The surface this binder covered was a broad sheet of strands with the loops at its edge. Cysteines and leucines gave it greasy patches, and arginines, lysines and a glutamate broke these up with charge. The target was an invasion associated locus B family protein from Pseudohoeflea suaedae, and the binder was a nanobody. Every structure and every ranking in these notes came from computation; no experiment stands behind any of them.

Target sequence: MRDRLTMSRLIAAAIVAITSALPTTLRAEDSNGASAITEVHGDWTVSCRQAKGRAKDATDSAAKTLCTMSQQQVTDKRQHVISMELRLLDGQLRGALVMPFGLALAAGTSLQIDKAESMGPLPFSTCLPAGCIVPVVVTSAQLAALRSGQQLSVNATALSKQPVLLSISLKGFAATYDRLTALAAE
Starting binder, the first template: QVQLVESGGGLVQAGDSLRLSCAASGLDVSTANMGWFRQAPGREREFVASIDSSGETFYGTDSVKGRFAISRDNAKNTMYLQMNSLKPEDTAVYYCAATEYPGRFLLFDYWGQGTQVTVSS

In the starting model, the binder's long CDR3 did most of the work. Its Y101 and P102 lay over target residues R49, L66 and C67, F105 sat near S83, V98 and A130, and D109 formed a salt bridge with R87. CDR1 approached the target loop K52 to R54, where binder D28 paired with R54.

Round 1: A32Y and Y101I

Two binder positions changed. A32, in CDR1, had only a light contact with target R49. Y101, in CDR3, packed on L66 and R87, its side chain hydrogen-bonded to the backbone of L88, and its own backbone bonded to R49. The pair was predicted to be strongly harmful, and the template stayed as it was. The model settled on no reliable placement, so there were no new contacts to read. One plausible factor is that isoleucine has neither the ring nor the hydroxyl of tyrosine, though the A32Y replacement could equally have contributed.

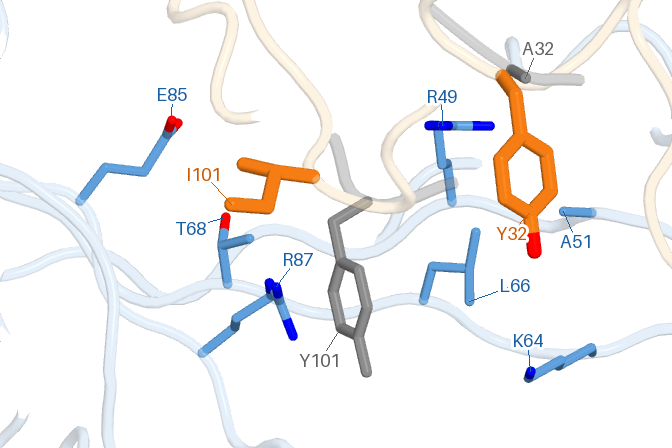
Close-up of Y101I and A32Y, with the old side chains gray, the new ones orange and target residues such as R49, L66 and R87 blue. Dashes in these pictures mark polar contacts in a single prediction; the discussion ignores those that don't recur across predictions.

Round 2: Y101K and P102E

Y101 changed again, this time with its neighbor P102. That proline packed on target C48, R49, L66 and C67, and its backbone hydrogen-bonded to T68. The double replacement ranked far lower than the template, which was kept. Again the binder had no dependable position in the model. Lysine would bring a positive charge towards R87, also positive, which may have hurt; the pair cannot show how much each change cost.

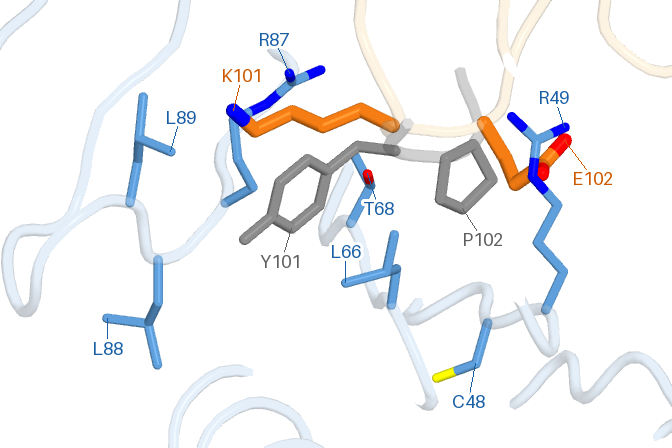
Close-up of P102E and Y101K, the variant laid onto the earlier design's pose, with target residues including R49, L66, R87 and L88.

Round 3: P102R

Here P102 changed alone, from the same contacts with C48, R49, L66, C67 and T68. The modelled interface deteriorated, clearly though less drastically than in the earlier rounds, and proline was retained. R102 still packed on R49, but the two like charges sat close together, a likely source of the loss. The whole pose shifted as well: binder T31 and S53 lost their hydrogen bonds to R49, while F47 moved from P129 to T126.

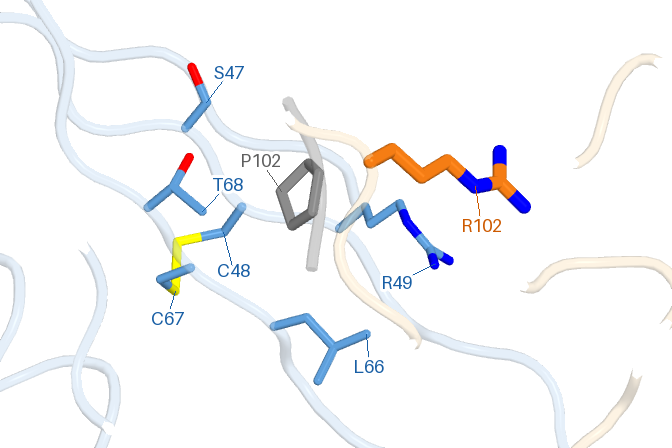
Close-up of P102R, with target residues including C48, R49, L66 and C67.

Round 4: G103L and D109G

Both positions lie in CDR3. G103 just brushed target E85, while D109 held its salt bridge with R87 and packed on L89. The predicted effect was strongly negative, and neither replacement was carried forward. No trustworthy pose emerged. Glycine has no charge with which to replace the D109 salt bridge, a probable part of the cost, but the leucine at 103 was not tested apart from it.

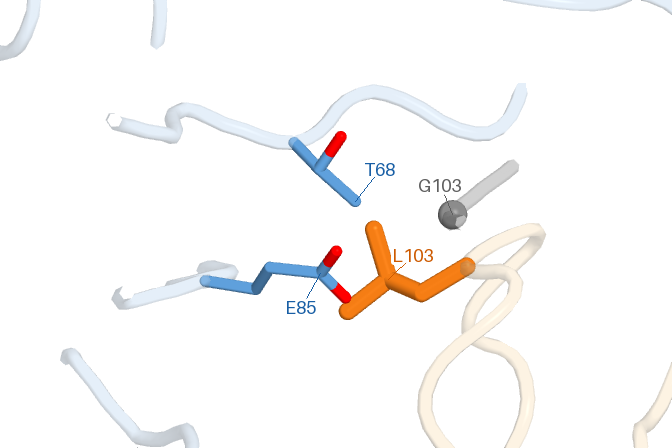
Close-up of G103L, with target residues T68 and E85.

Round 5: T99Y, P102E and R104N

Three CDR3 residues changed at once. T99 made slight contact with target R49 and R87, P102 filled its place by C48, R49, L66 and C67, and R104 hydrogen-bonded to E85 through its backbone. Together they were predicted to weaken binding severely, so the template was unchanged. The model gave no convincing placement. A charged glutamate is a doubtful substitute for proline beside L66 and C67, but this trio does not isolate it.

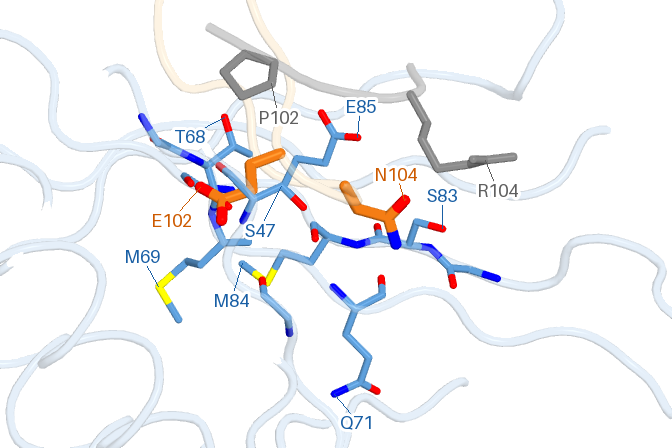
Close-up of P102E and R104N, the variant laid onto the earlier design's pose, with target residues including C67, T68 and E85.

Round 6: L27P, G103Y and L106F

All three old residues were marginal: L27 in CDR1 lay near target R54, G103 near E85 and L106 near L128. Even so, the set ranked far below the template and was dropped. With no settled pose, the contacts could not explain the fall. Added bulk at G103, where the chain ran close to the target, is one possibility.

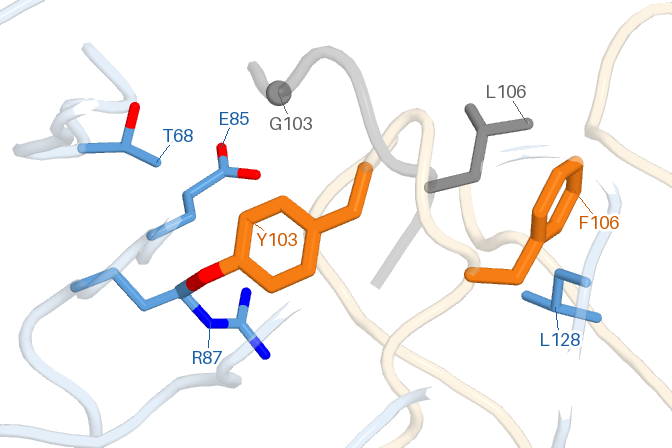
Close-up of L106F and G103Y, with target residues T68, E85, R87 and L128.

Round 7: M34V and R104P

M34, in CDR1, had no lasting contact with the target. R104, in CDR3, reached E85 through a backbone hydrogen bond. This pair was predicted to be helpful, and both replacements entered the template. P104 packed on E85 in place of the hydrogen bond. Elsewhere Y101 gained packing on L89 and T31 on K52, while S53 and the backbone of Y101 let go of R49. These gains and losses do not make plain why the pair came out ahead, nor which member mattered.

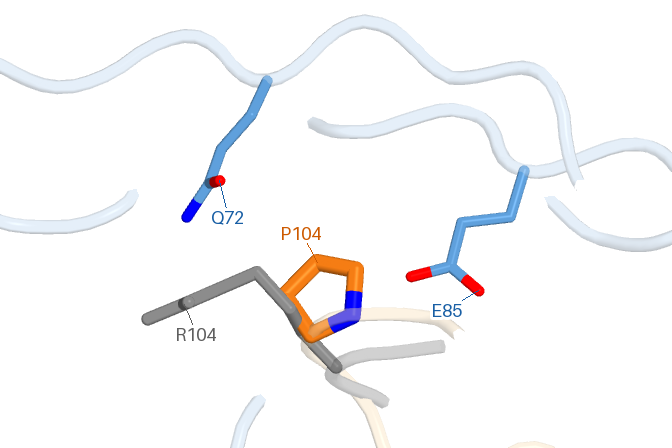
Close-up of R104P, with target residues Q72 and E85.

Round 8: S30R and F105W

S30, in CDR1, sat lightly by target K52. F105, in CDR3, packed on Q72, S83, E85, V98 and A130. The modelled interface worsened greatly, and the template held. W105 kept most of the old packing and added H80, but lost E85. R30 came close to R54, another positive charge, and nearby D28 and T31 lost their contacts with K52. That repulsion is the likelier reason, though the tryptophan is not cleared.

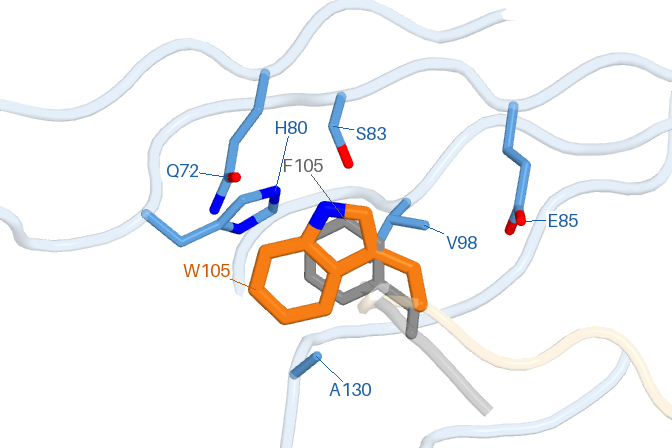
Close-up of F105W, with target residues including Q72, H80, S83, V98 and A130.

Round 9: P102A

P102 changed alone once more; in the current template it packed on C48, R49, L66, C67 and T68 and kept its backbone hydrogen bond to T68. The replacement was predicted to be badly harmful, and proline stayed. A102 touched only R49, and the bond to T68 was gone. Y101 picked up C67 and T68, which evidently did not make up for it. Alanine is probably too small to cover what proline covered.

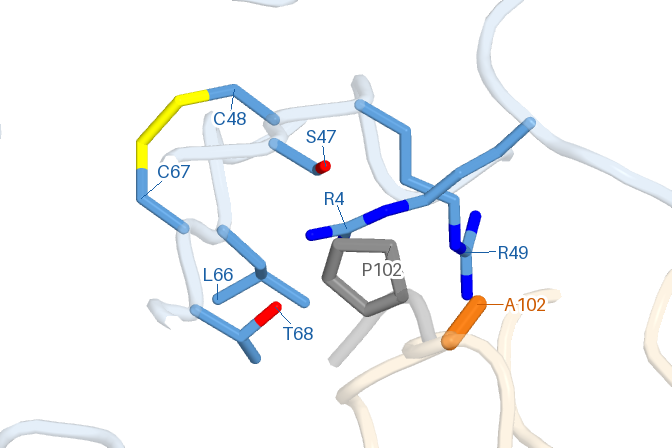
Close-up of P102A, with target residues including C48, R49, L66, C67 and T68.

Round 10: T31D

T31, in CDR1, hydrogen-bonded to target R49 through its backbone and to the backbone of K52 through its side chain, and it packed on K52. Its replacement by aspartate was predicted to strengthen binding, and D31 joined the template. It kept both hydrogen bonds and added a salt bridge with R49, opposite charges that offer a natural explanation. The pose shifted too: Y110 gained L89, while D28 lost its packing on K52 and P102 its packing on C67.

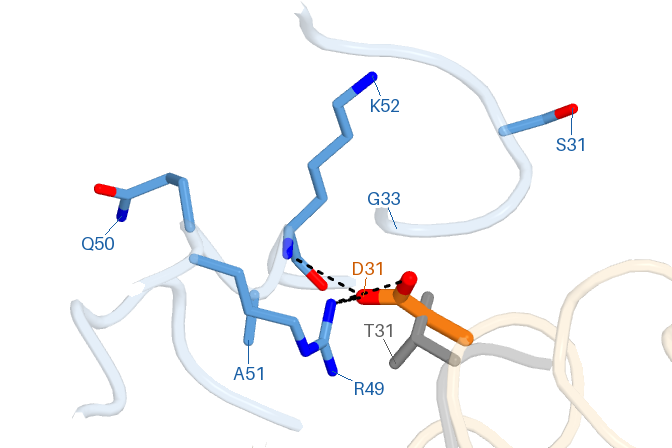
Close-up of T31D, with target residues including R49, Q50, A51 and K52.

Round 11: F58Y, G103I and Y110S

F58, in CDR2, packed on target M7; G103 skimmed E85; Y110, late in CDR3, packed on L89. As a set the replacements ranked far lower, and none was adopted. Y58 moved onto L128 and P129, and I103 still only grazed E85, but S110 had no steady contact. Serine is small and polar, a poor cover for L89. The pose also shifted, costing framework F37 its packing on T126 and L128, so the blame remains shared.

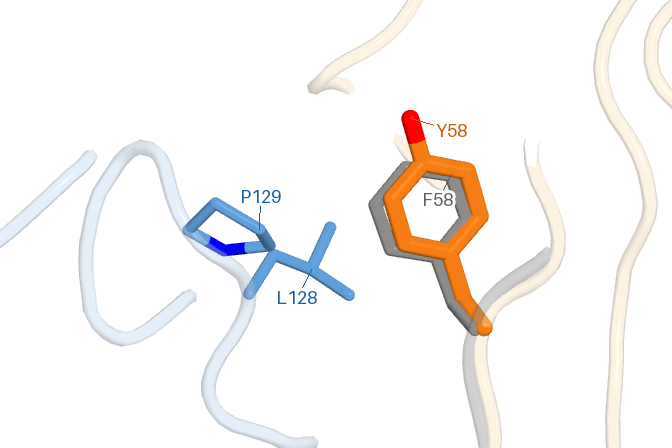
Close-up of F58Y, the old binder laid onto the new pose, with target residues L128 and P129.

Round 12: F58S, E100N and F105N

F58 again started on M7. E100, in CDR3, had a salt bridge with target K64, packing on L66 and a backbone hydrogen bond to R49. F105 packed on a group including Q72, H80, S83, V98 and A130, with a backbone hydrogen bond to E85. The modelled interface improved, and all three replacements were carried forward. S58 hardly met P129. N100 gave up K64 but kept R49 and L66. N105 packed on less, yet its polar side chain added a hydrogen bond to E85, a possible gain. The trio does not show which change helped.

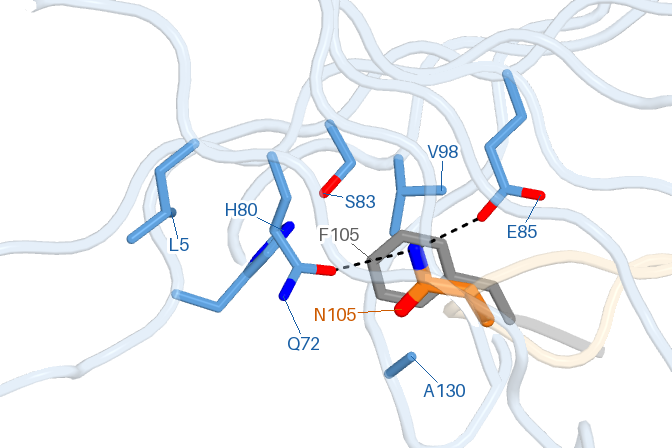
Close-up of F105N, with target residues including H80, S83, E85, V98 and A130.

Round 13: D31N and N100G

D31 now held its salt bridge with R49 and both packed on K52 and hydrogen-bonded to its backbone. N100 packed on L66, with its backbone bonded to R49. Changing both was predicted to be severely harmful, and the template stood. No reliable pose was left to inspect. Asparagine is neutral and cannot keep the salt bridge, a reasonable suspicion, but the glycine is equally open to blame.

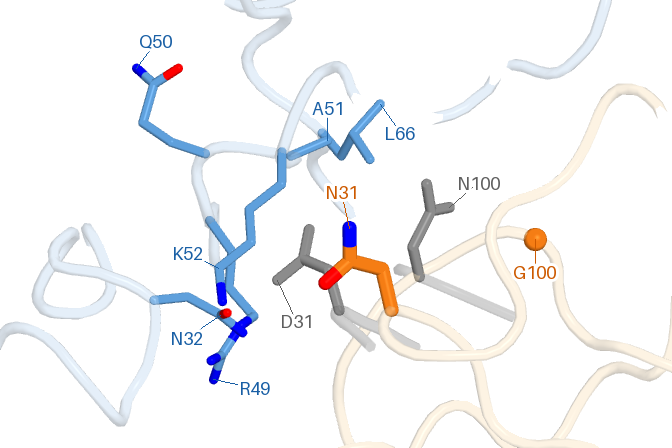
Close-up of D31N and N100G, with target residues including R49, K52 and L66.

Round 14: S53H and Y110F

S53, in CDR2, had no steady contact by this stage, and Y110 packed on L89. This pair looked harmless: it ranked level with the template, which was therefore left alone. H53 came only loosely near target S31 and N32, while F110 stayed on L89. Phenylalanine keeps the aromatic ring, which probably explains how little changed there.

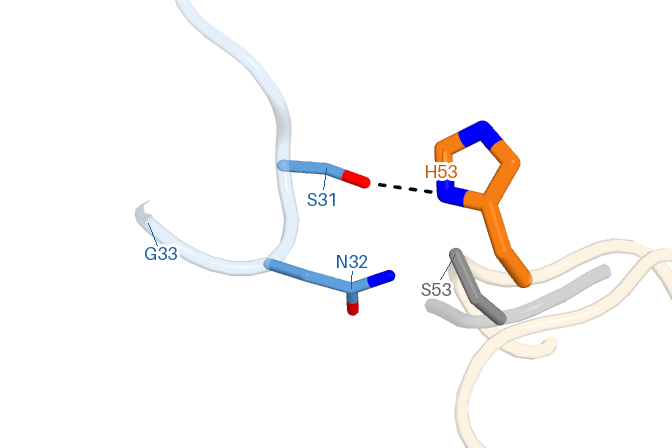
Close-up of S53H, with target residues S31, N32 and G33.

Round 15: S30Y, D31N and N33Y

All three lie in CDR1. S30 hydrogen-bonded to target K52, D31 made its salt bridge with R49 and its contacts with K52, and N33 touched nothing steadily. The predicted effect was strongly negative, and the template was kept. Y30 only skirted K52, and N31 turned to the backbone of G53. Farther off, N105 lost A130, F108 lost L128 and Y110 lost L89. The missing charge pair with R49 is a likely contributor, not an isolated cause.

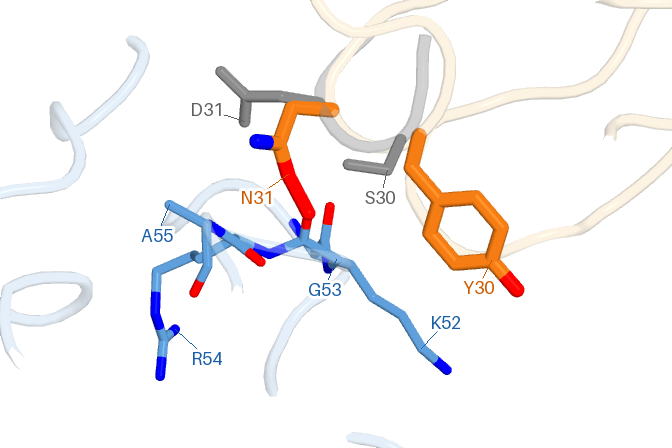
Close-up of D31N and S30Y, the old binder laid onto the new pose, with target residues K52, G53, R54 and A55.

The final template

The best design overall was the one set in round 12, carrying T31D, M34V, F58S, E100N, R104P and F105N. It was predicted to be far better than the starting binder, with a confidently modelled interface.

Final binder: QVQLVESGGGLVQAGDSLRLSCAASGLDVSDANVGWFRQAPGREREFVASIDSSGETSYGTDSVKGRFAISRDNAKNTMYLQMNSLKPEDTAVYYCAATNYPGPNLLFDYWGQGTQVTVSS

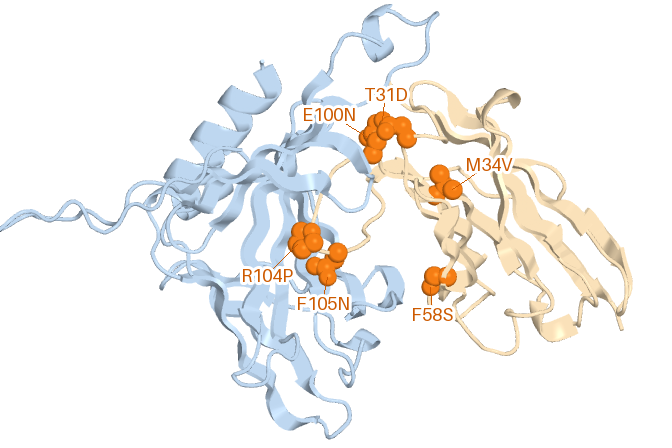
The whole final complex, target pale blue and binder pale orange, with the side chains that differ from the start shown as orange spheres.

What this target wants from a binder

The predictions favor a CDR3 that lies closely on the strands, with proline at 102 as its firmest requirement. Arginine and alanine each ranked lower there on their own, and glutamate failed in company. Next to it, tyrosine at 101 suits L66, R87 and L89; isoleucine and lysine both did badly, though never alone. An aromatic ring at 110 appears to suit L89, and its hydroxyl looks dispensable.

Acidic side chains suit the target's arginines. Aspartate at 31, facing R49, has the clearest support, because it improved the prediction by itself. D109 facing R87 and D28 facing K52 and R54 fit the same pattern, with less direct evidence. Charge is not a universal remedy, however: the salt bridge from E100 to K64 was given up in a trio that ranked higher.

Near E85, proline at 104 and asparagine at 105 are favored, though each arrived with other changes. It seems wise to keep glycine at 103, since leucine, tyrosine and isoleucine all appeared in failed sets, and to keep serine at 30, where arginine and tyrosine did too. Above all, the predictions advise against placing positive charge beside R49 or R54, and against trimming the proline at 102.